The target is a cupin domain-containing protein from a Chitinophagaceae bacterium.

Target sequence: MRYLIVFACFSVTNLFAQSHVSLDTLIPKGAYENISLQPLNSDSNVTSIVIWIKEEVKPHLHATHSEHAYILEGSGRMLLDGKTIDVKAGDLIFMPQGIVHAVKVTSAVPMKVLSIQAPAFDGKDRIAVDVQW

Starting minibinder: DKEIQELFQKKIREYLKRQYKEQGLDPKEVEELDDFSPEQILAFMEYLADNRNENPPLIEKLFSLFV

Every structure here is computed, and every change in binding reflects a model's assessment of the interface, with nothing measured.

## E39M/L65Q

We begin with binder Glu39, which rests against target Ser11, and binder Leu65, which grazes target Phe121, Gly123 and Arg126. The modeled complex suggests that E39M/L65Q greatly loosens binding versus the parent, meaning the best design so far. The candidate has no reliable placement, so contacts cannot tell us why. We keep the starting design.

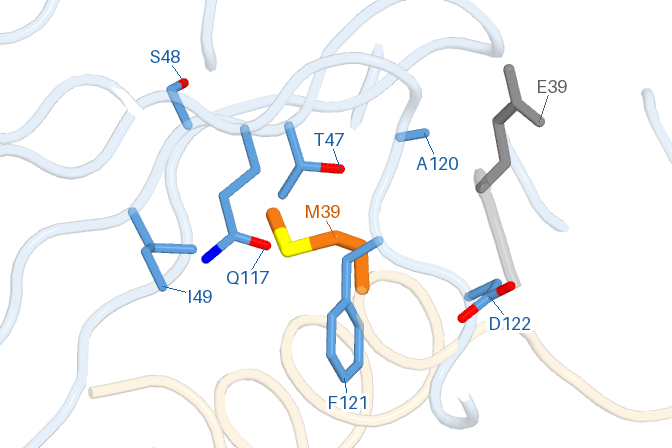
E39M laid onto the parent's pose near target Thr47, Ile49 and Phe121, with the old side chain gray, the new one orange and target residues blue. Each close-up shows one of several predicted models, with close polar atoms joined by dashes; the discussion ignores those that don't recur across predictions.

## D34Q/L65Q

Now L65Q is paired with a mutation at binder Asp34, a loop residue without a steady contact. Following D34Q/L65Q, the target is predicted to be bound worse than by the parent. Gln34 only brushes target Lys124, and Gln65 skims target Phe121 and Arg126. Leucine may suit that aromatic neighbor better than a polar amide does. Neither mutation stays.

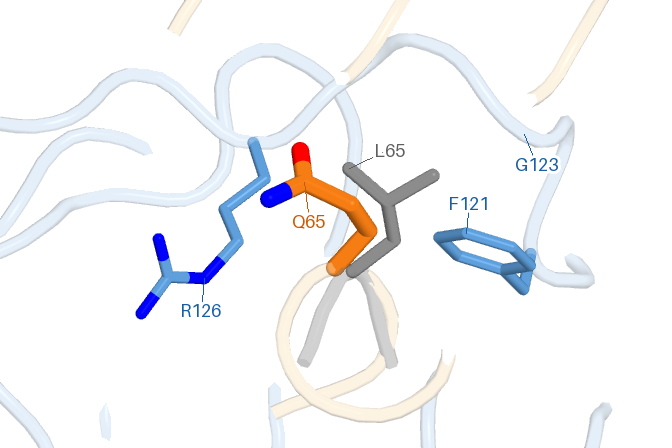
L65Q beside target Phe121, Gly123 and Arg126.

## D1P/F66Y

Binder Asp1 forms a salt bridge with target Arg126 and a backbone hydrogen bond with Ala128, while binder Phe66 lies against target Leu37 and Phe121. When D1P/F66Y is introduced, the predicted complex is much weaker. Pro1 holds no steady contact, and Tyr66 additionally reaches target Thr47 and Ile49. The lost charge pair or a crowded hydroxyl could be responsible. The parent stands.

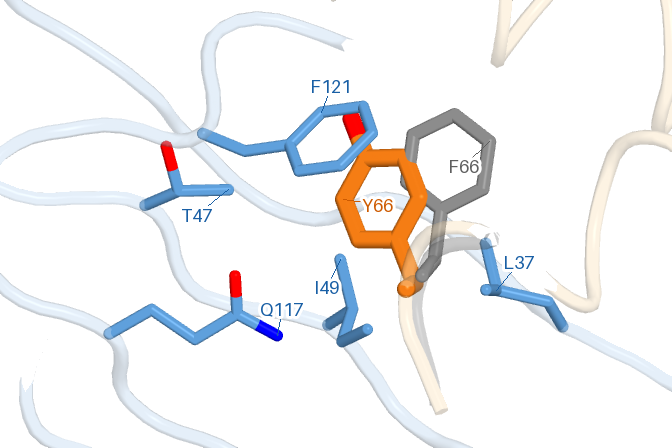
F66Y among target Leu37, Thr47, Ile49, Gln117 and Phe121.

## L42M/E46Q

On the binder's third helix, Leu42 covers target Pro39, Asn41 and Ser42, and Glu46 also meets that proline. L42M/E46Q, within the binding region, is predicted to favor binding. Met42 adds target Leu40, and Gln46 hydrogen-bonds to target Gln38, although binder Val67 loses a backbone bond to target Arg126. Flexible methionine and a neutral amide plausibly fit this strand better, but we cannot divide the credit. This becomes the parent.

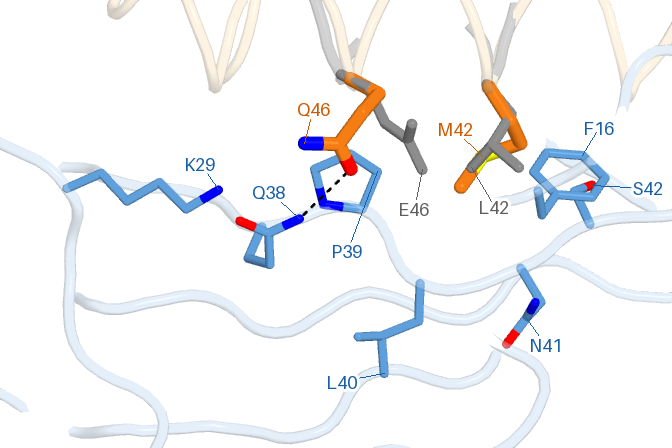
L42M/E46Q along target Gln38, Pro39, Leu40, Asn41 and Ser42.

## A49S/E60R/L65M

Binder Ala49 lightly touches target Lys29 and Leu37 through Pro39. Binder Glu60 hydrogen-bonds to the backbone of target Glu33, Asn34 and Ile35, and binder Leu65 now leans on target Phe121. The model suggests that A49S/E60R/L65M loosens binding substantially. The binder shifts, Ser49 and Met65 make only glancing contacts, and Arg60 just rests on target Glu33. Arginine cannot replace glutamate as an acceptor for backbone NH groups, a likely cost. We discard all three.

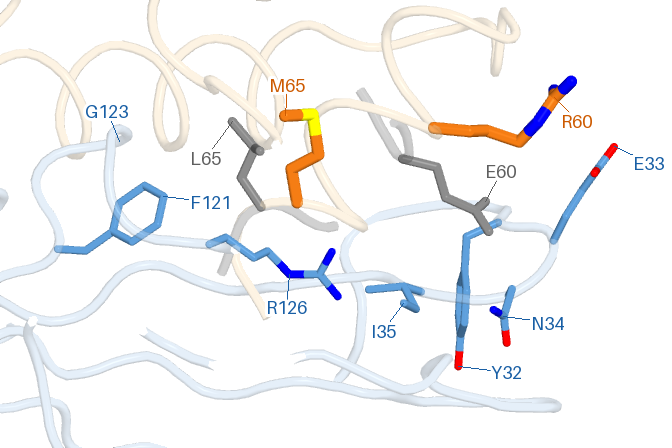
E60R/L65M with target Glu33, Asn34, Ile35 and Phe121.

## R52A/F63V/F66A

Binder Arg52 touches target Lys29 and Gly30 and hydrogen-bonds to Ser36. Binder Phe63 covers target Ser36 and Leu37, and Phe66 meets target Leu37, Ile49 and Phe121. Following R52A/F63V/F66A, we expect the target to be bound better than by the parent.

Ala52 just grazes target Gly30, Val63 keeps Leu37, and Ala66 keeps Phe121 and a backbone bond to Gln117. Elsewhere, binder Phe8 gains target Phe121, Met42 gains Thr47, and Gln5 bonds to the Lys124 backbone. Less bulk may let the binder settle more comfortably. All three mutations go forward.

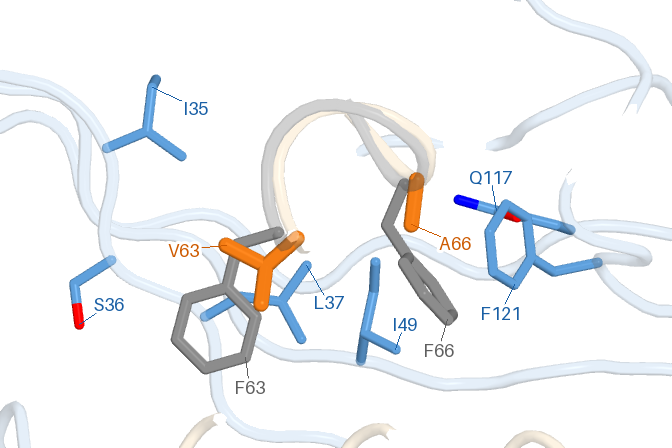
F63V/F66A facing target Ser36, Leu37, Ile49, Gln117 and Phe121.

## P38A/E60R

Binder Pro38 sits against target Ser42, Asp43 and Ser44, while Glu60 holds the backbone of target Glu33 through Ile35. When P38A/E60R is introduced, the modeled complex is weaker. Ala38 loses target Ser44, and Arg60 trades the backbone bonds for a salt bridge with target Glu33. That charge pair apparently fails to cover the combined losses, and we stay with the parent.

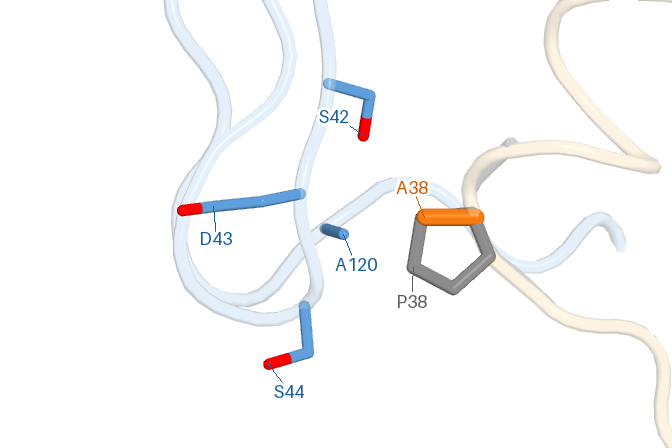
P38A beside target Ser42, Asp43 and Ser44.

## M45S/V63A/L65W

Binder Met45 spans target Leu37, Pro39 and Phe121. Binder Val63 also touches Leu37, and Leu65 meets target Phe121 and Arg126. M45S/V63A/L65W is predicted to strongly disfavor binding. Ser45 retains only the proline, while Ala63 still reaches Leu37. Trp65 spreads onto target Gly123 and Lys124, but binder Gln5 and Asp34 lose their hydrogen bonds to that loop. Probably serine underfills one spot while tryptophan crowds another. None is kept.

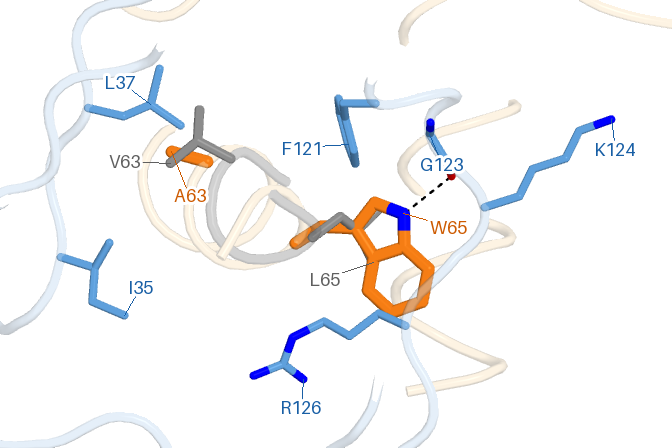
V63A/L65W near target Leu37, Phe121, Gly123, Lys124 and Arg126.

## E39K/M42F/E60W

Binder Glu39 now skims target Asn14, Met42 lies along target Pro39 through Ser42 and Thr47, and Glu60 makes its backbone bonds. The modeled complex suggests that E39K/M42F/E60W loosens binding by a wide margin. Lys39 brushes target Ser42, and Phe42 misses Thr47. Trp60 moves to target Ala31, Tyr32 and Ser36, abandoning glutamate's bonds, which may be the main cost. The parent is unchanged.

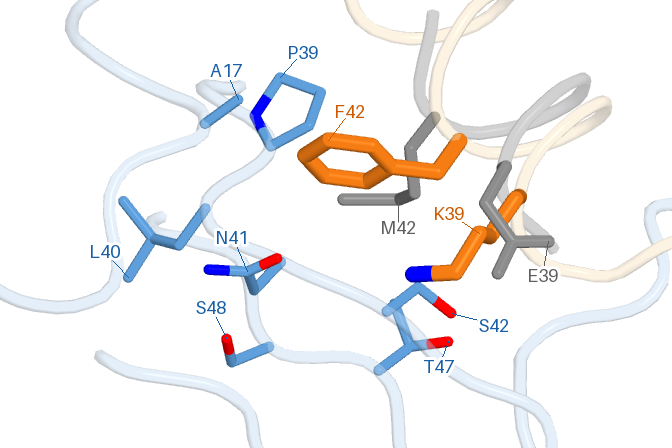
E39K/M42F near target Pro39, Leu40, Asn41, Ser42 and Thr47.

## E29W/M45V/V67R

Binder Glu29 has no steady contact, and Met45 spans its hydrophobic patch. The binder's last residue, Val67, nestles among target Ile35, Ile51 and Val57, its backbone bonding to His60, His62 and Arg126. Following E29W/M45V/V67R, the target is expected to be bound far worse. With no dependable pose, we can only suspect that a long, charged arginine is a poor match for valine's greasy pocket. We drop this candidate.

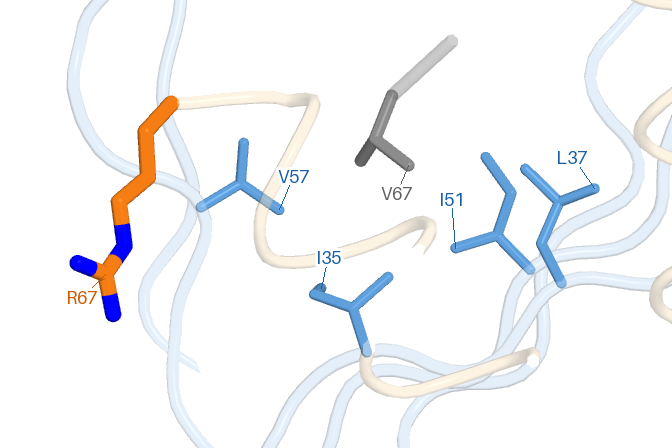
V67R laid onto the parent's pose among target Ile35, Leu37, Ile51 and Val57.

## E39Q/V63F

Binder Glu39 has only its faint contact with target Asn14, and binder Val63 touches target Leu37. When E39Q/V63F is introduced, the predicted complex is tighter. Gln39 brushes target Ser42 and Asp43, and the restored Phe63 covers both Ser36 and Leu37. Removing a negative charge near an aspartate may help, as may the broader ring. So the earlier gain need not have come from valine. This is our new parent.

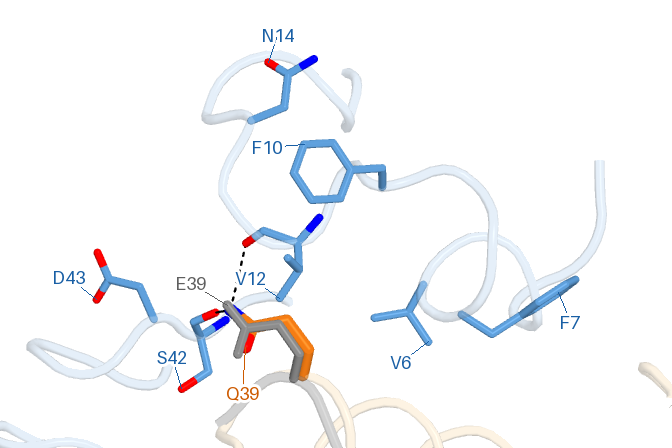
E39Q with target Asn14, Ser42 and Asp43.

## Q39A/A49L

Binder Gln39 and Ala49 both touch lightly, the first at target Ser42 and Asp43, the second at target Lys29 and Leu37 through Pro39. Q39A/A49L, within the binding region, disfavors binding in the model. Ala39 has no steady partner. Leu49 presses on target Lys29 and Gln38, while binder Gln46 comes off target Pro39, hinting that leucine crowds its neighbor. We keep the parent.

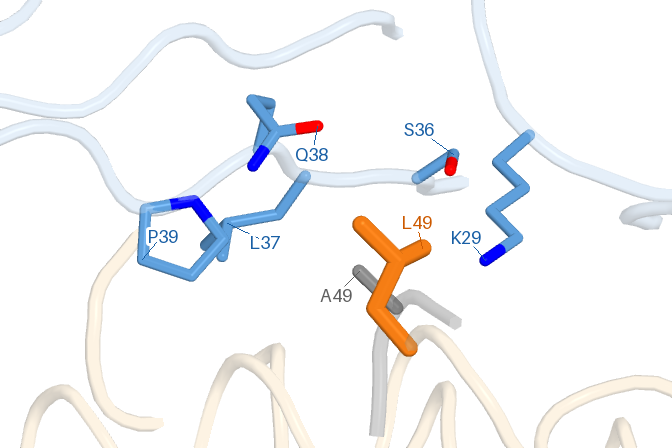
A49L facing target Lys29, Leu37, Gln38 and Pro39.

## M42S/M45V

Binder Met42 and Met45 flank target Pro39 and between them cover Leu37 and Leu40 through Ser42, plus Thr47 and Phe121. The model suggests that M42S/M45V loosens binding. Ser42 on the binder hardly reaches the strand, and Val45 keeps only the proline. These side chains seem too short for the surface, so both methionines stay.

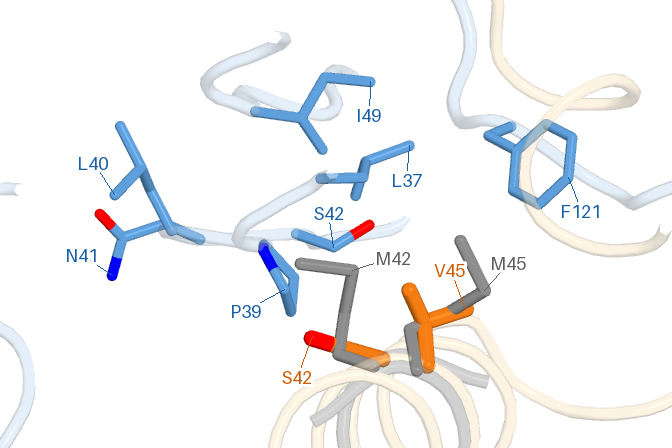
M42S/M45V against target Leu37, Pro39, Leu40, Ser42 and Phe121.

## A43I/Y47M/E60R

Binder Ala43 and Tyr47 make no steady target contacts, whereas Glu60 lies along target Tyr32 through Ile35 with its backbone bonds. Following A43I/Y47M/E60R, the target is predicted to be bound much worse. No convincing pose emerges. Losing glutamate fits the earlier results, but the other mutations could disturb the binder's own packing. Nothing carries forward.

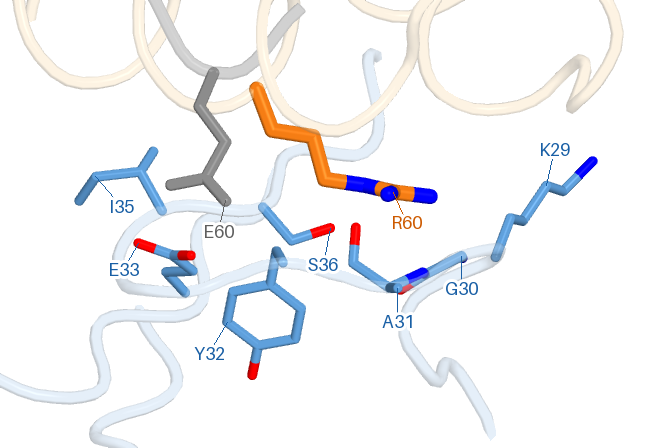
E60R laid onto the parent's pose near target Tyr32, Glu33 and Ile35.

## D50V/P56L

Binder Asp50 forms a salt bridge with target Lys29, and binder Pro56 grazes target Ala31. When D50V/P56L is introduced, the computed complex is weaker. Val50 merely touches the lysine, Leu56 meets target Tyr32, and binder Asn53 loses its bond to the Ala31 backbone. The added nonpolar contact seems a poor exchange for those polar links. The parent remains.

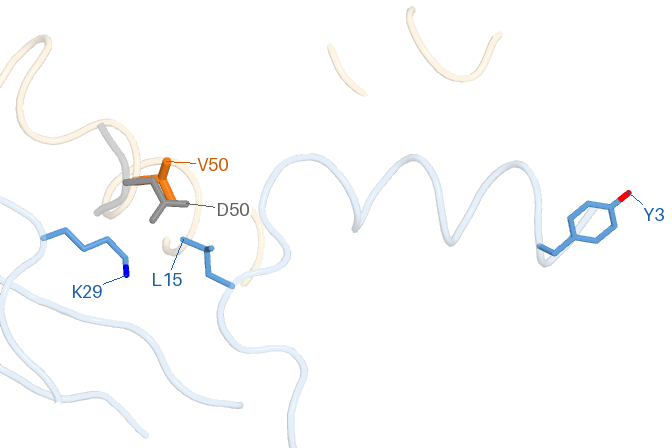
D50V beside target Lys29.

## D1R/F8Q

Binder Asp1 pairs with target Arg126, and binder Phe8 rests on target Phe121. D1R/F8Q is predicted to disfavor binding heavily. Neither new residue finds a steady contact, the binder shifts, and its Gln5 lets go of target Lys124 and Arg126. Charge repulsion and a missing aromatic contact could both release the first helix. We set this candidate aside.

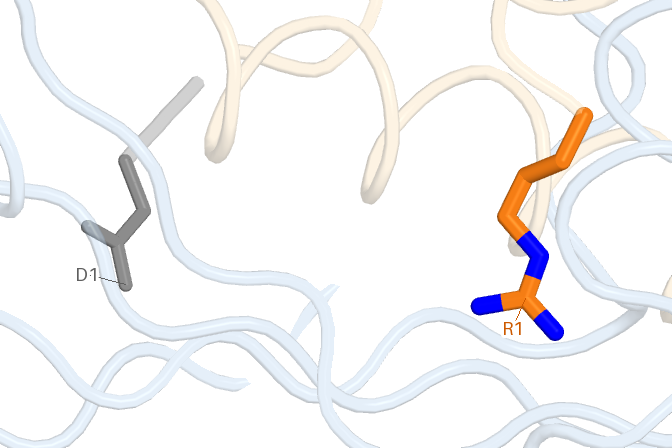
D1R with the old binder laid onto the new pose, where no target residue is near enough to draw.

## M45R/E60N

We return to binder Met45, over target Leu37, Pro39 and Phe121, and binder Glu60, bonded to target Glu33 through Ile35. The modeled complex suggests that M45R/E60N loosens binding. Arg45 keeps Leu37 and Phe121 but loses the proline and brings charge to a nonpolar patch. Asn60 still bonds to Asn34 and Ile35 but misses Glu33, perhaps because it is shorter and neutral. Neither is retained.

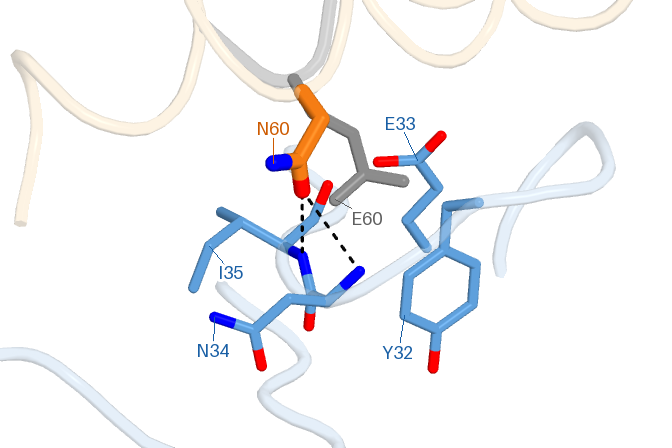
E60N along target Tyr32, Glu33, Asn34 and Ile35.

## L65D/A66T

Binder Leu65 and Ala66 both touch target Phe121, and the alanine's backbone bonds to target Gln117. Following L65D/A66T, we expect the target to be bound far worse. The pose shifts, and although Thr66 keeps that bond and adds target Leu37, Asp65 only skims Phe121. A carboxylate probably suits the ring poorly, and branched threonine may strain the helix. We keep the parent.

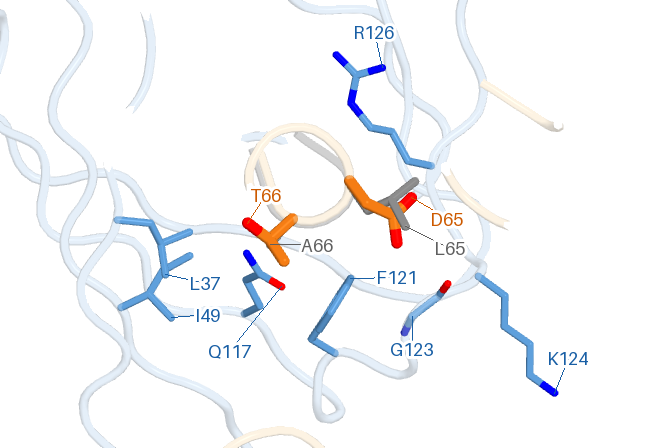
L65D/A66T near target Leu37, Gln117, Phe121 and Arg126.

## The resulting design

The best design overall is the E39Q/V63F candidate. It carries E39Q/L42M/E46Q/R52A/F66A relative to the start, with Phe63 restored, and is predicted to bind far better, through a confidently modeled interface.

Its sequence: DKEIQELFQKKIREYLKRQYKEQGLDPKEVEELDDFSPQQIMAFMQYLADNANENPPLIEKLFSLAV

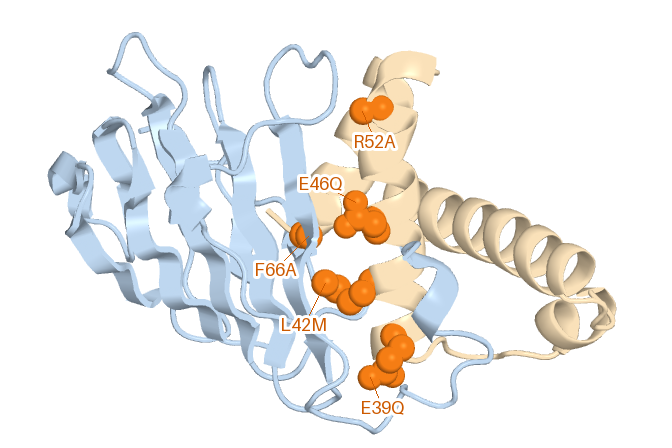
The whole final complex, with the target pale blue, the binder pale orange and side chains differing from the start as orange spheres.

What does this target want? Every candidate combines mutations, so individual preferences are inferences. The predictions favor hydrophobic cover over target Leu37, Pro39 and Phe121, supplied by binder Phe8, Ile41, Met42, Met45, Phe63 and Leu65, with Pro38 against target Ser42 through Ser44. They favor a small nonpolar Val67 in the pocket by target Ile35, Ile51 and Val57, and accommodate alanine at binder positions 49, 52 and 66.

Around that core, they favor binder Glu60 against the backbone of target Glu33 through Ile35, Asp1 opposite target Arg126, Asp50 opposite target Lys29, and neutral glutamines at binder positions 39 and 46. Binder Gln5 and Asp35 also hold the target's Lys124 loop, though neither was mutated.

The predictions argue against replacing Glu60, shortening either methionine, removing those salt bridges, or putting charge at binder positions 45, 65 or 67. They also discourage extra bulk at 49, 65 and 66, where candidates touch more of the target and still fare worse.